Designing a minibinder for a Comamonadaceae N-acetyltransferase

A tryptophan projects from a strand of this N-acetyltransferase from Comamonadaceae, just where the backbone can pair with a partner. A 79-residue minibinder lays its fourth strand there, rests its sheet against a target helix, and reaches further with two helices and a tail. All structures here are computer models, and the effects on binding are predicted from them, not measured.

Target sequence: MREQLRMKRPSYWEMAIWHKNTLCGLVLGKPSQKRTRLYIEGIEGNPAQHPLKGKIIAIALIASEMYADSIGCDQVWLVEPDPLLLDTYKRAGYNLVLPNKLLKRVFRLKSFATKEL

Starting binder: MREYEDPERGVKARAYELDGGNTIVFILIREGEVIEEIAVSDDPAALERLHERARRASPDFDAWLSRLRSGERSSLDNL

Backbone model:
Amino acid sequence: MREQLRMKRPSYWEMAIWHKNTLCGLVLGKPSQKRTRLYIEGIEGNPAQHPLKGKIIAIALIASEMYADSIGCDQVWLVEPDPLLLDTYKRAGYNLVLPNKLLKRVFRLKSFATKEL
Amino acid sequence: MREYEDPERGVKARAYELDGGNTIVFILIREGEVIEEIAVSDDPAALERLHERARRASPDFDAWLSRLRSGERSSLDNL
């Protein structure tokens, strides 16, 4: 119990996206140790029909950028972004950092999409 | 209360604090209509309250959260 609680507590945040009383999306992330970067680690949308279908990425990015600003971060970093969404992130003003397969496998480098606020 | 504007995206937002400052709520307004409420927290007690509301709204919330925490990719149709 306490070990799981401690693992859940280290510097993480969760975001819920609502339209009225309908839960439409969830975002999970972490601030960096120095609170200069906000890490987005996951974005999930409600599989059921809801008014925000097709808009979850855009809303999540806007809200994450505002949250980052409110807690003093000056950058937002998406961790291991889905390759099928890279153009979406690029259009939203994110720069792509995409190590090749060798660098990812052997040196355990991660892909990122990053934005200065 | 803070106000945020993003004219390029056509979005205006107001930010409020709850739970003694441990939860920030953004109210997004587009074209004069309130369309999204965004609740964000990094506090365990505040997150439990968020989860309780989420479970009432979505019976599959715990499965959502579990997939998200595991790093499983979302279906693009859900986004």

Each candidate is made from, and compared with, the best design so far, called the baseline.

Binder V40, on the fourth strand, rests against target M15 and Y67. What is the expected outcome of V to T at position 40? Probably diminished binding. Threonine only grazes target W13 and Y67, suggesting that its hydroxyl suits this nonpolar patch less than valine's methyl does.

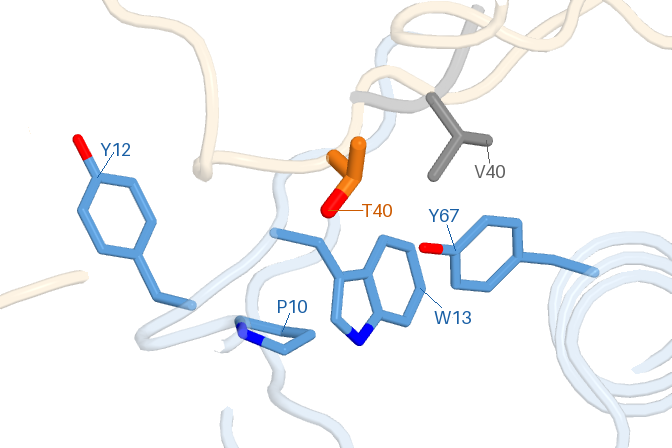
V to T at position 40, with the old binder overlaid on the new pose, the old side chain gray, the new one orange, and target P10, Y12, W13 and Y67 blue. In every panel, a dashed line is a polar contact in that particular model; only those that persist from model to model count as bonds in the text.

Binder F26 lies against target M66 and Y67, while binder A39 pairs its backbone with target A16. Do F to R at position 26 and A to Q at position 39 make a better, worse or equivalent binder? Worse, by prediction. Glutamine keeps the pairing and hydrogen-bonds to target W18, but arginine finds no stable contact. The lost aromatic packing may outweigh the gain.

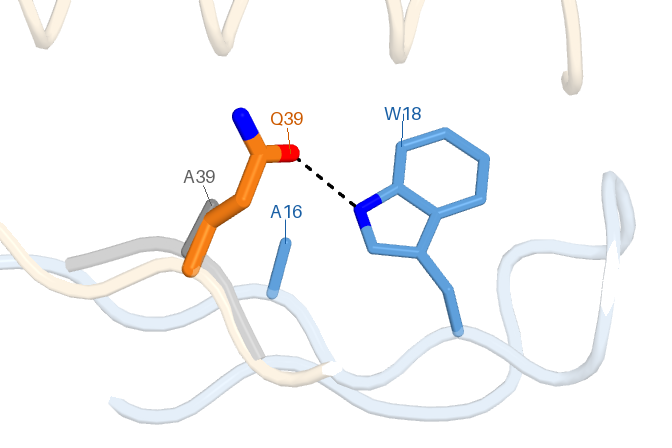
A to Q at position 39, beside target A16 and W18.

In a binder loop, R9 touches target I62 and forms a salt bridge with E65, near the similarly charged K115. Is R to Y at position 9 affinity-enhancing, affinity-reducing or neutral? It is computed to be neutral. Tyrosine still touches I62, and losing the repulsion may offset losing the salt bridge.

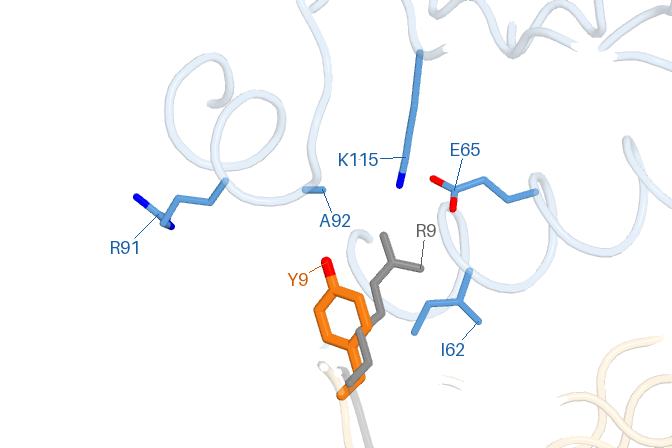
R to Y at position 9, with target I62, E65 and K115.

A57, in the binder's first helix, sits against target W18. Is A to G at position 57 likely to gain or lose affinity? A loss is predicted. Glycine leaves the tryptophan and merely brushes target N21. The missing methyl probably costs both packing and helix stability.

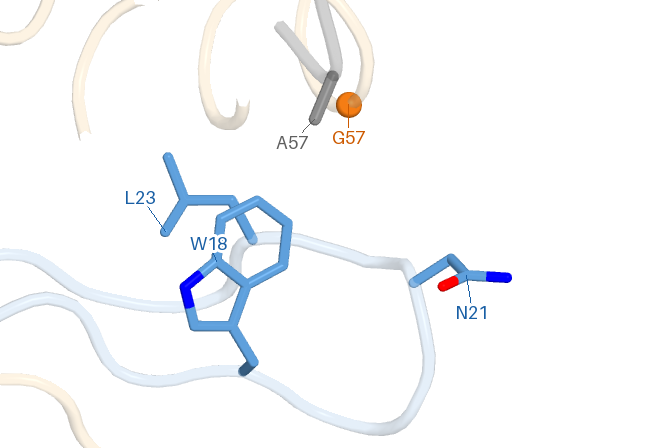
A to G at position 57, near target W18, N21 and L23.

Binder F26 covers target M66 and Y67, and the backbone of binder I35 hydrogen-bonds to target H19. With F to P at position 26 and I to F at position 35, would the binder hold more firmly? No, less firmly in the model. The new phenylalanine pairs its backbone with target W18, but proline makes no lasting contact and binder R9 loses its partners. Proline may distort the third strand, though its effect is not isolated.

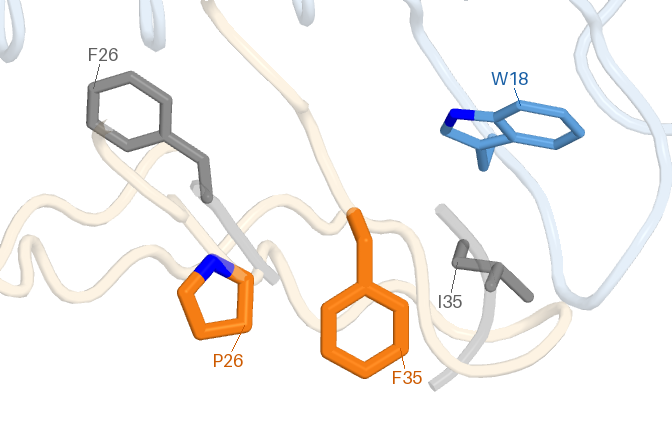
F to P at position 26 and I to F at position 35, with target W18 and the old binder overlaid on the new pose.

Binder V40 meets target M15 and Y67, and N78 in the binder's tail meets target G45 and P47. What should we expect from V to F at position 40 with N to K at position 78? Greatly diminished predicted binding. Yet phenylalanine adds target W13 and A63, and lysine adds a salt bridge to target E44. These contacts do not explain the drop.

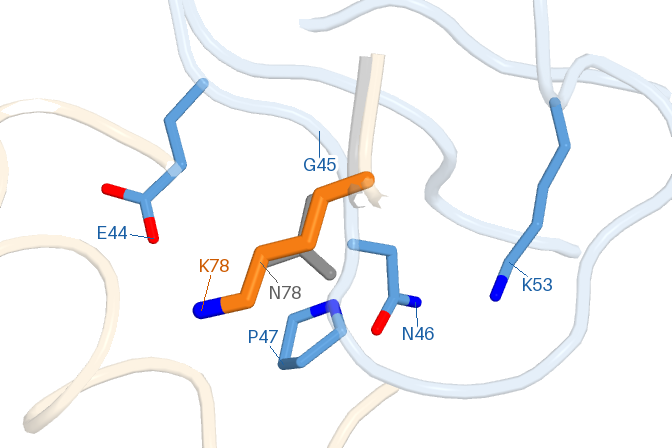
N to K at position 78, beside target E44, G45 and P47.

Binder H51 hydrogen-bonds to target E14. Binder L79 nestles among target I43, E44, I56 and I57, with backbone bonds to G54, K55 and I56. How would you classify H to Q at position 51 with L to I at position 79? Strongly affinity-reducing, by prediction. The binder can no longer be placed reliably, so its contacts are uncertain and neither substitution can be singled out.

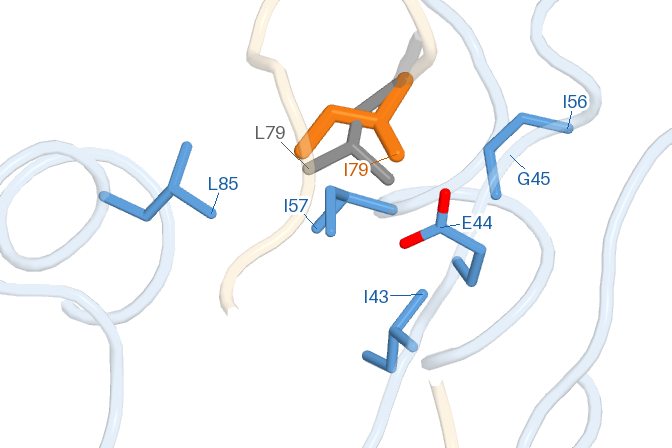
L to I at position 79, with target I43, E44, I56 and I57.

Binder R30, on the third strand, lies near the target's similarly charged K55, and binder S58, in a loop, skims target L23. Should R to W at position 30 with S to D at position 58 gain or lose affinity? A gain is predicted, and both substitutions enter the baseline. Tryptophan spreads over target K55, A58, I59 and I62, while aspartate hydrogen-bonds to target N46. Replacing repulsion with packing plausibly helps, but either change could contribute.

In this model the binder's fourth strand also sits shifted by one residue. Its I38 and V40 now supply backbone pairing, and its E37 faces target M15, I17 and A63.

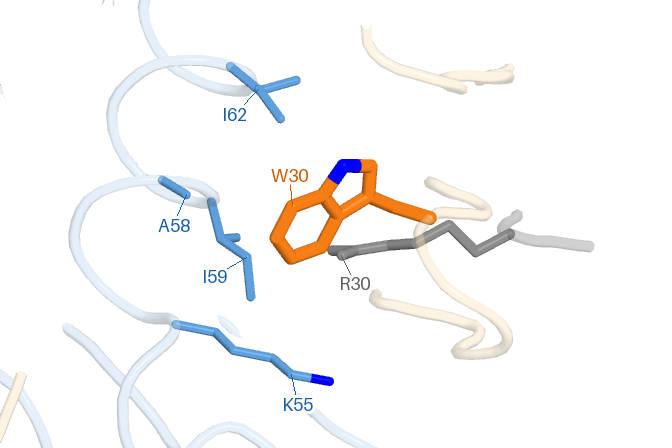
R to W at position 30, with target K55, A58, I59 and I62.

Binder I38 now pairs with the backbone of target A16. Does I to E at position 38 give a better, worse or equivalent binder? Equivalent, as computed, so the baseline stands. Glutamate keeps the same bond, which probably depends little on the side chain.

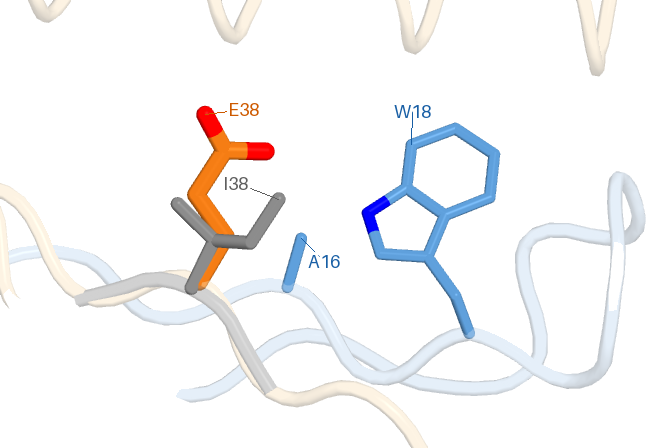
I to E at position 38, beside target A16 and W18.

Binder E33 hydrogen-bonds to target H19 and touches L52, while binder E37 presses on target M15, I17 and A63. Would E to Q at position 33 with E to Y at position 37 tighten the hold? No, a looser hold is predicted. Glutamine keeps H19 but loses L52, and tyrosine retains the old neighbours. The lost contact or crowding by the ring could be responsible.

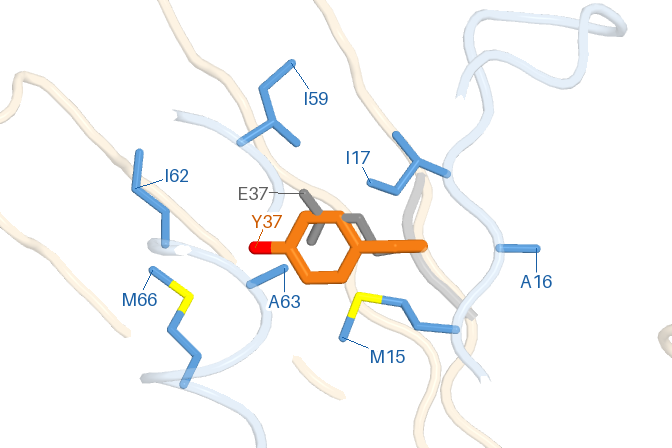
E to Y at position 37, with target M15, I17 and A63.

Binder E17 has no consistent partner, whereas binder F26 leans on target M66 and Y67. What is expected of E to N at position 17 with F to E at position 26? Much weaker predicted binding. Neither new residue settles against the target, binder I24 loses target Y67, and binder R9 loses its salt bridge. Removing the ring from a hydrophobic patch is the likelier cause, in line with the arginine and proline candidates.

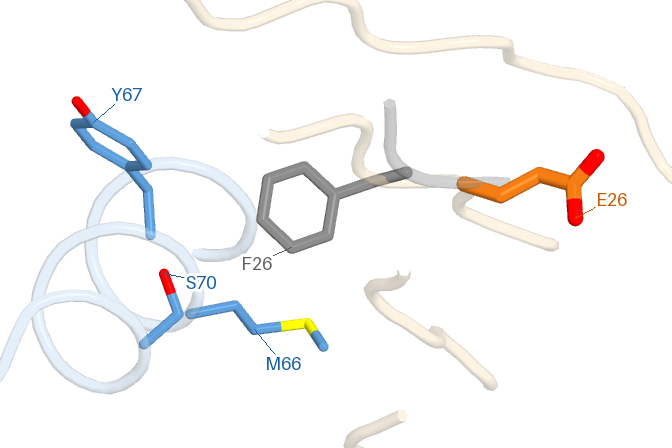
F to E at position 26, near target M66, Y67 and S70.

Binder I24 touches target Y67, and binder E37 meets target M15, I17 and A63. Is a candidate with I to F at position 24 and E to K at position 37 better, worse or equivalent? It is modelled as a worse binder. Phenylalanine extends to target S70 and I71, but lysine only skims target A16 and I17, and the tail loses some contacts. A long, positive side chain may fit poorly at position 37.

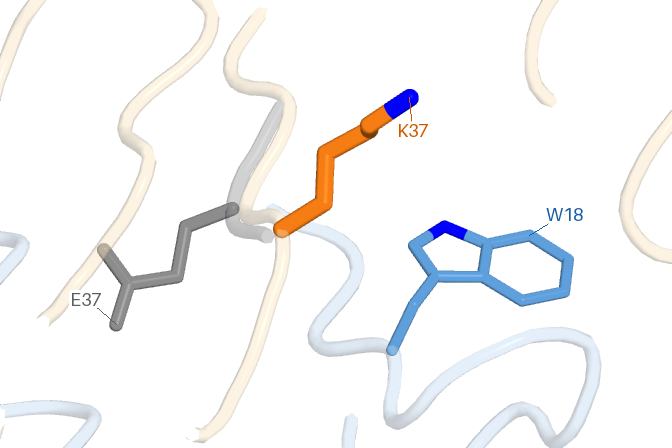
E to K at position 37, with target W18 and the old binder overlaid on the new pose.

Suppose binder E37, against target M15, I17 and A63, changes alone. Is E to R at position 37 affinity-enhancing, affinity-reducing or neutral? Affinity-reducing, the prediction says. Arginine leaves that pocket and pairs its backbone with target W18, suggesting that the strand slips to accommodate it.

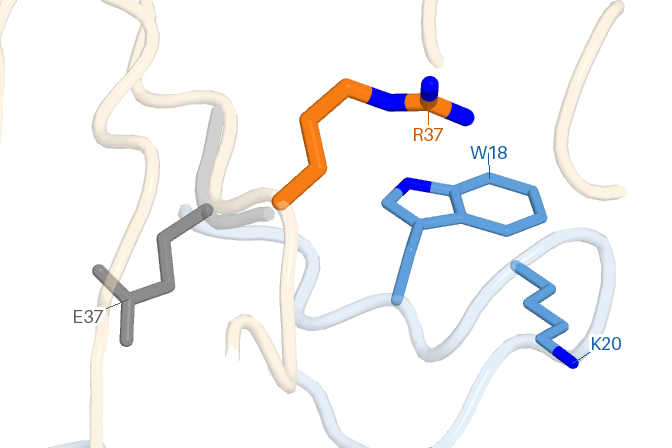
E to R at position 37, with target W18 and the old binder overlaid on the new pose.

V11, on the binder's second strand, contacts target I62. Will V to A at position 11 gain or lose affinity? Likely neither, as predicted affinity holds, and valine stays in the baseline. Alanine still reaches I62, so the extra bulk seems dispensable.

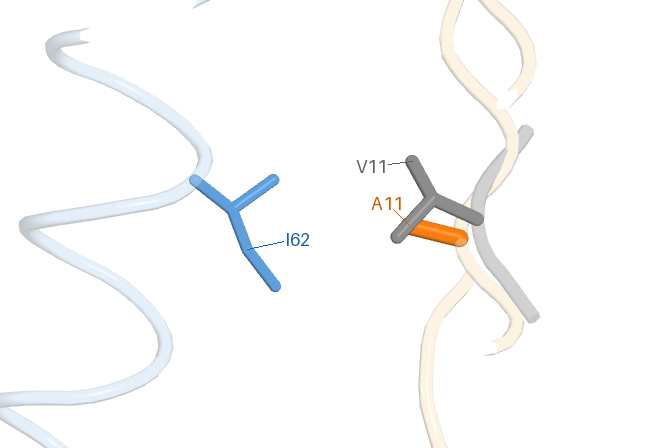
V to A at position 11, beside target I62.

Binder V40 pairs with the backbone of target E14 in the current baseline. Would V to N at position 40 give a firmer grip? No, the modelled grip is weaker. The pairing survives, although binder R67 loses its salt bridge to target E44. Local contacts offer no explanation, but asparagine generally favors strands less than valine does.

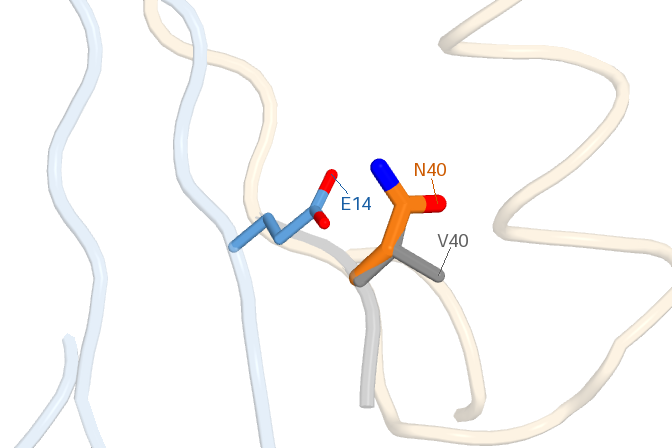
V to N at position 40, beside target E14.

Binder E37 still lies against target M15, I17 and A63. What is the expected outcome of E to A at position 37? Probably improved binding, and this candidate becomes the baseline. Alanine touches only M15, while binder Y4 gains a hydrogen bond to target D69 and binder D42 reaches target S11. A tight, nonpolar pocket that disfavors both charge and bulk would explain this, along with the tyrosine, lysine and arginine results.

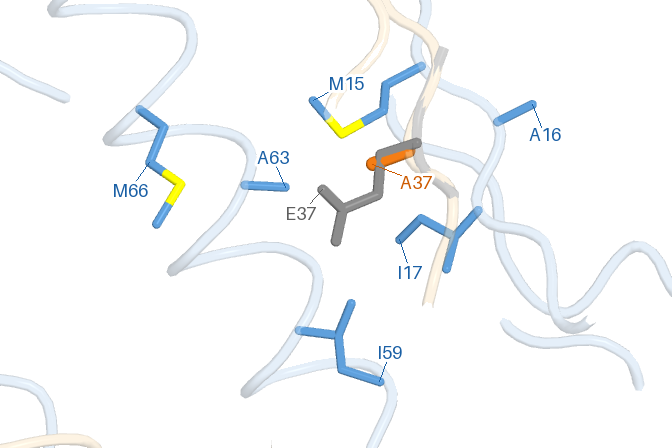
E to A at position 37, with target M15, I17 and A63.

Binder E33 hydrogen-bonds to target H19 and rests on L52. Does E to L at position 33 make a better, worse or equivalent binder? Equivalent, by prediction, so glutamate stays. Leucine makes only glancing contact with target H19, P51, L52 and K55, suggesting that the hydrogen bond contributes little.

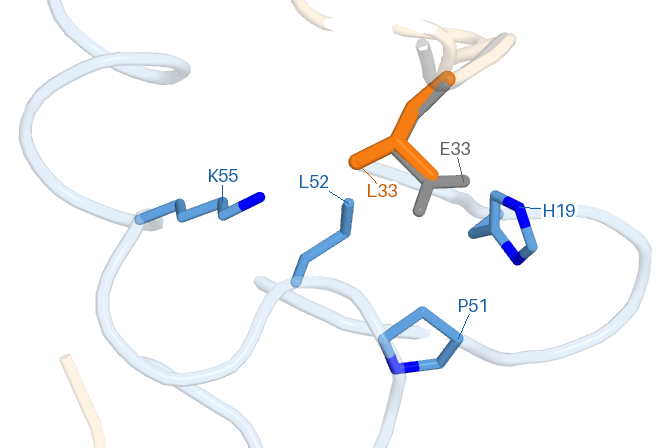
E to L at position 33, near target H19, P51, L52 and K55.

The best design overall carries R to W at position 30, E to A at position 37 and S to D at position 58. It is predicted to bind better than the starting design, with a confidently modelled interface.

Final binder: MREYEDPERGVKARAYELDGGNTIVFILIWEGEVIEAIAVSDDPAALERLHERARRADPDFDAWLSRLRSGERSSLDNL

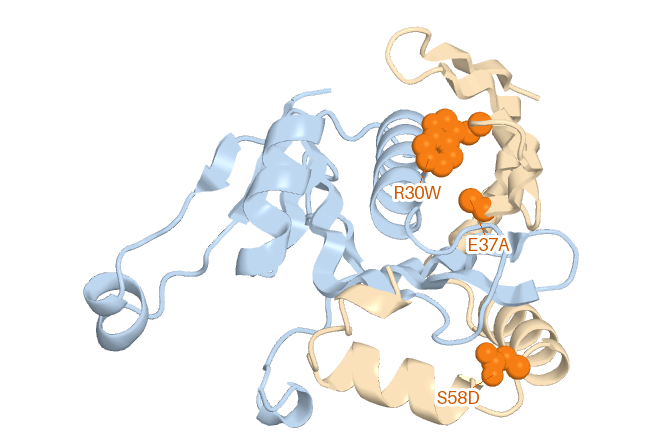
The final complex, with the target pale blue, the binder pale orange and the side chains that differ from the start as orange spheres.

The predictions favor a binder whose positions 36, 38 and 40 pair their backbones with target W18, A16 and E14. Along that strand they favor a small, nonpolar residue at 37 and valine over threonine or asparagine at 40. Against the target helix they favor aromatic rings, with binder F26 on target M66 and Y67 and binder W30 on target I59 and I62, although neither position is tested alone.

The favored design also keeps binder A57 against target W18, with hydrogen bonds from binder H51 and D58 to target E14 and N46. The binder's hydrophobic F61, W64, L68, L76 and L79 carry much of the remaining modelled interface, though their individual importance is untested. Binder positions 9, 11, 33 and 38 tolerate the substitutions tried. The predictions argue against bulk or charge at 37 and glycine at 57, and, on the evidence of paired substitutions, against charge or proline at 26 and the combined changes tried at 40 and 78 or at 51 and 79.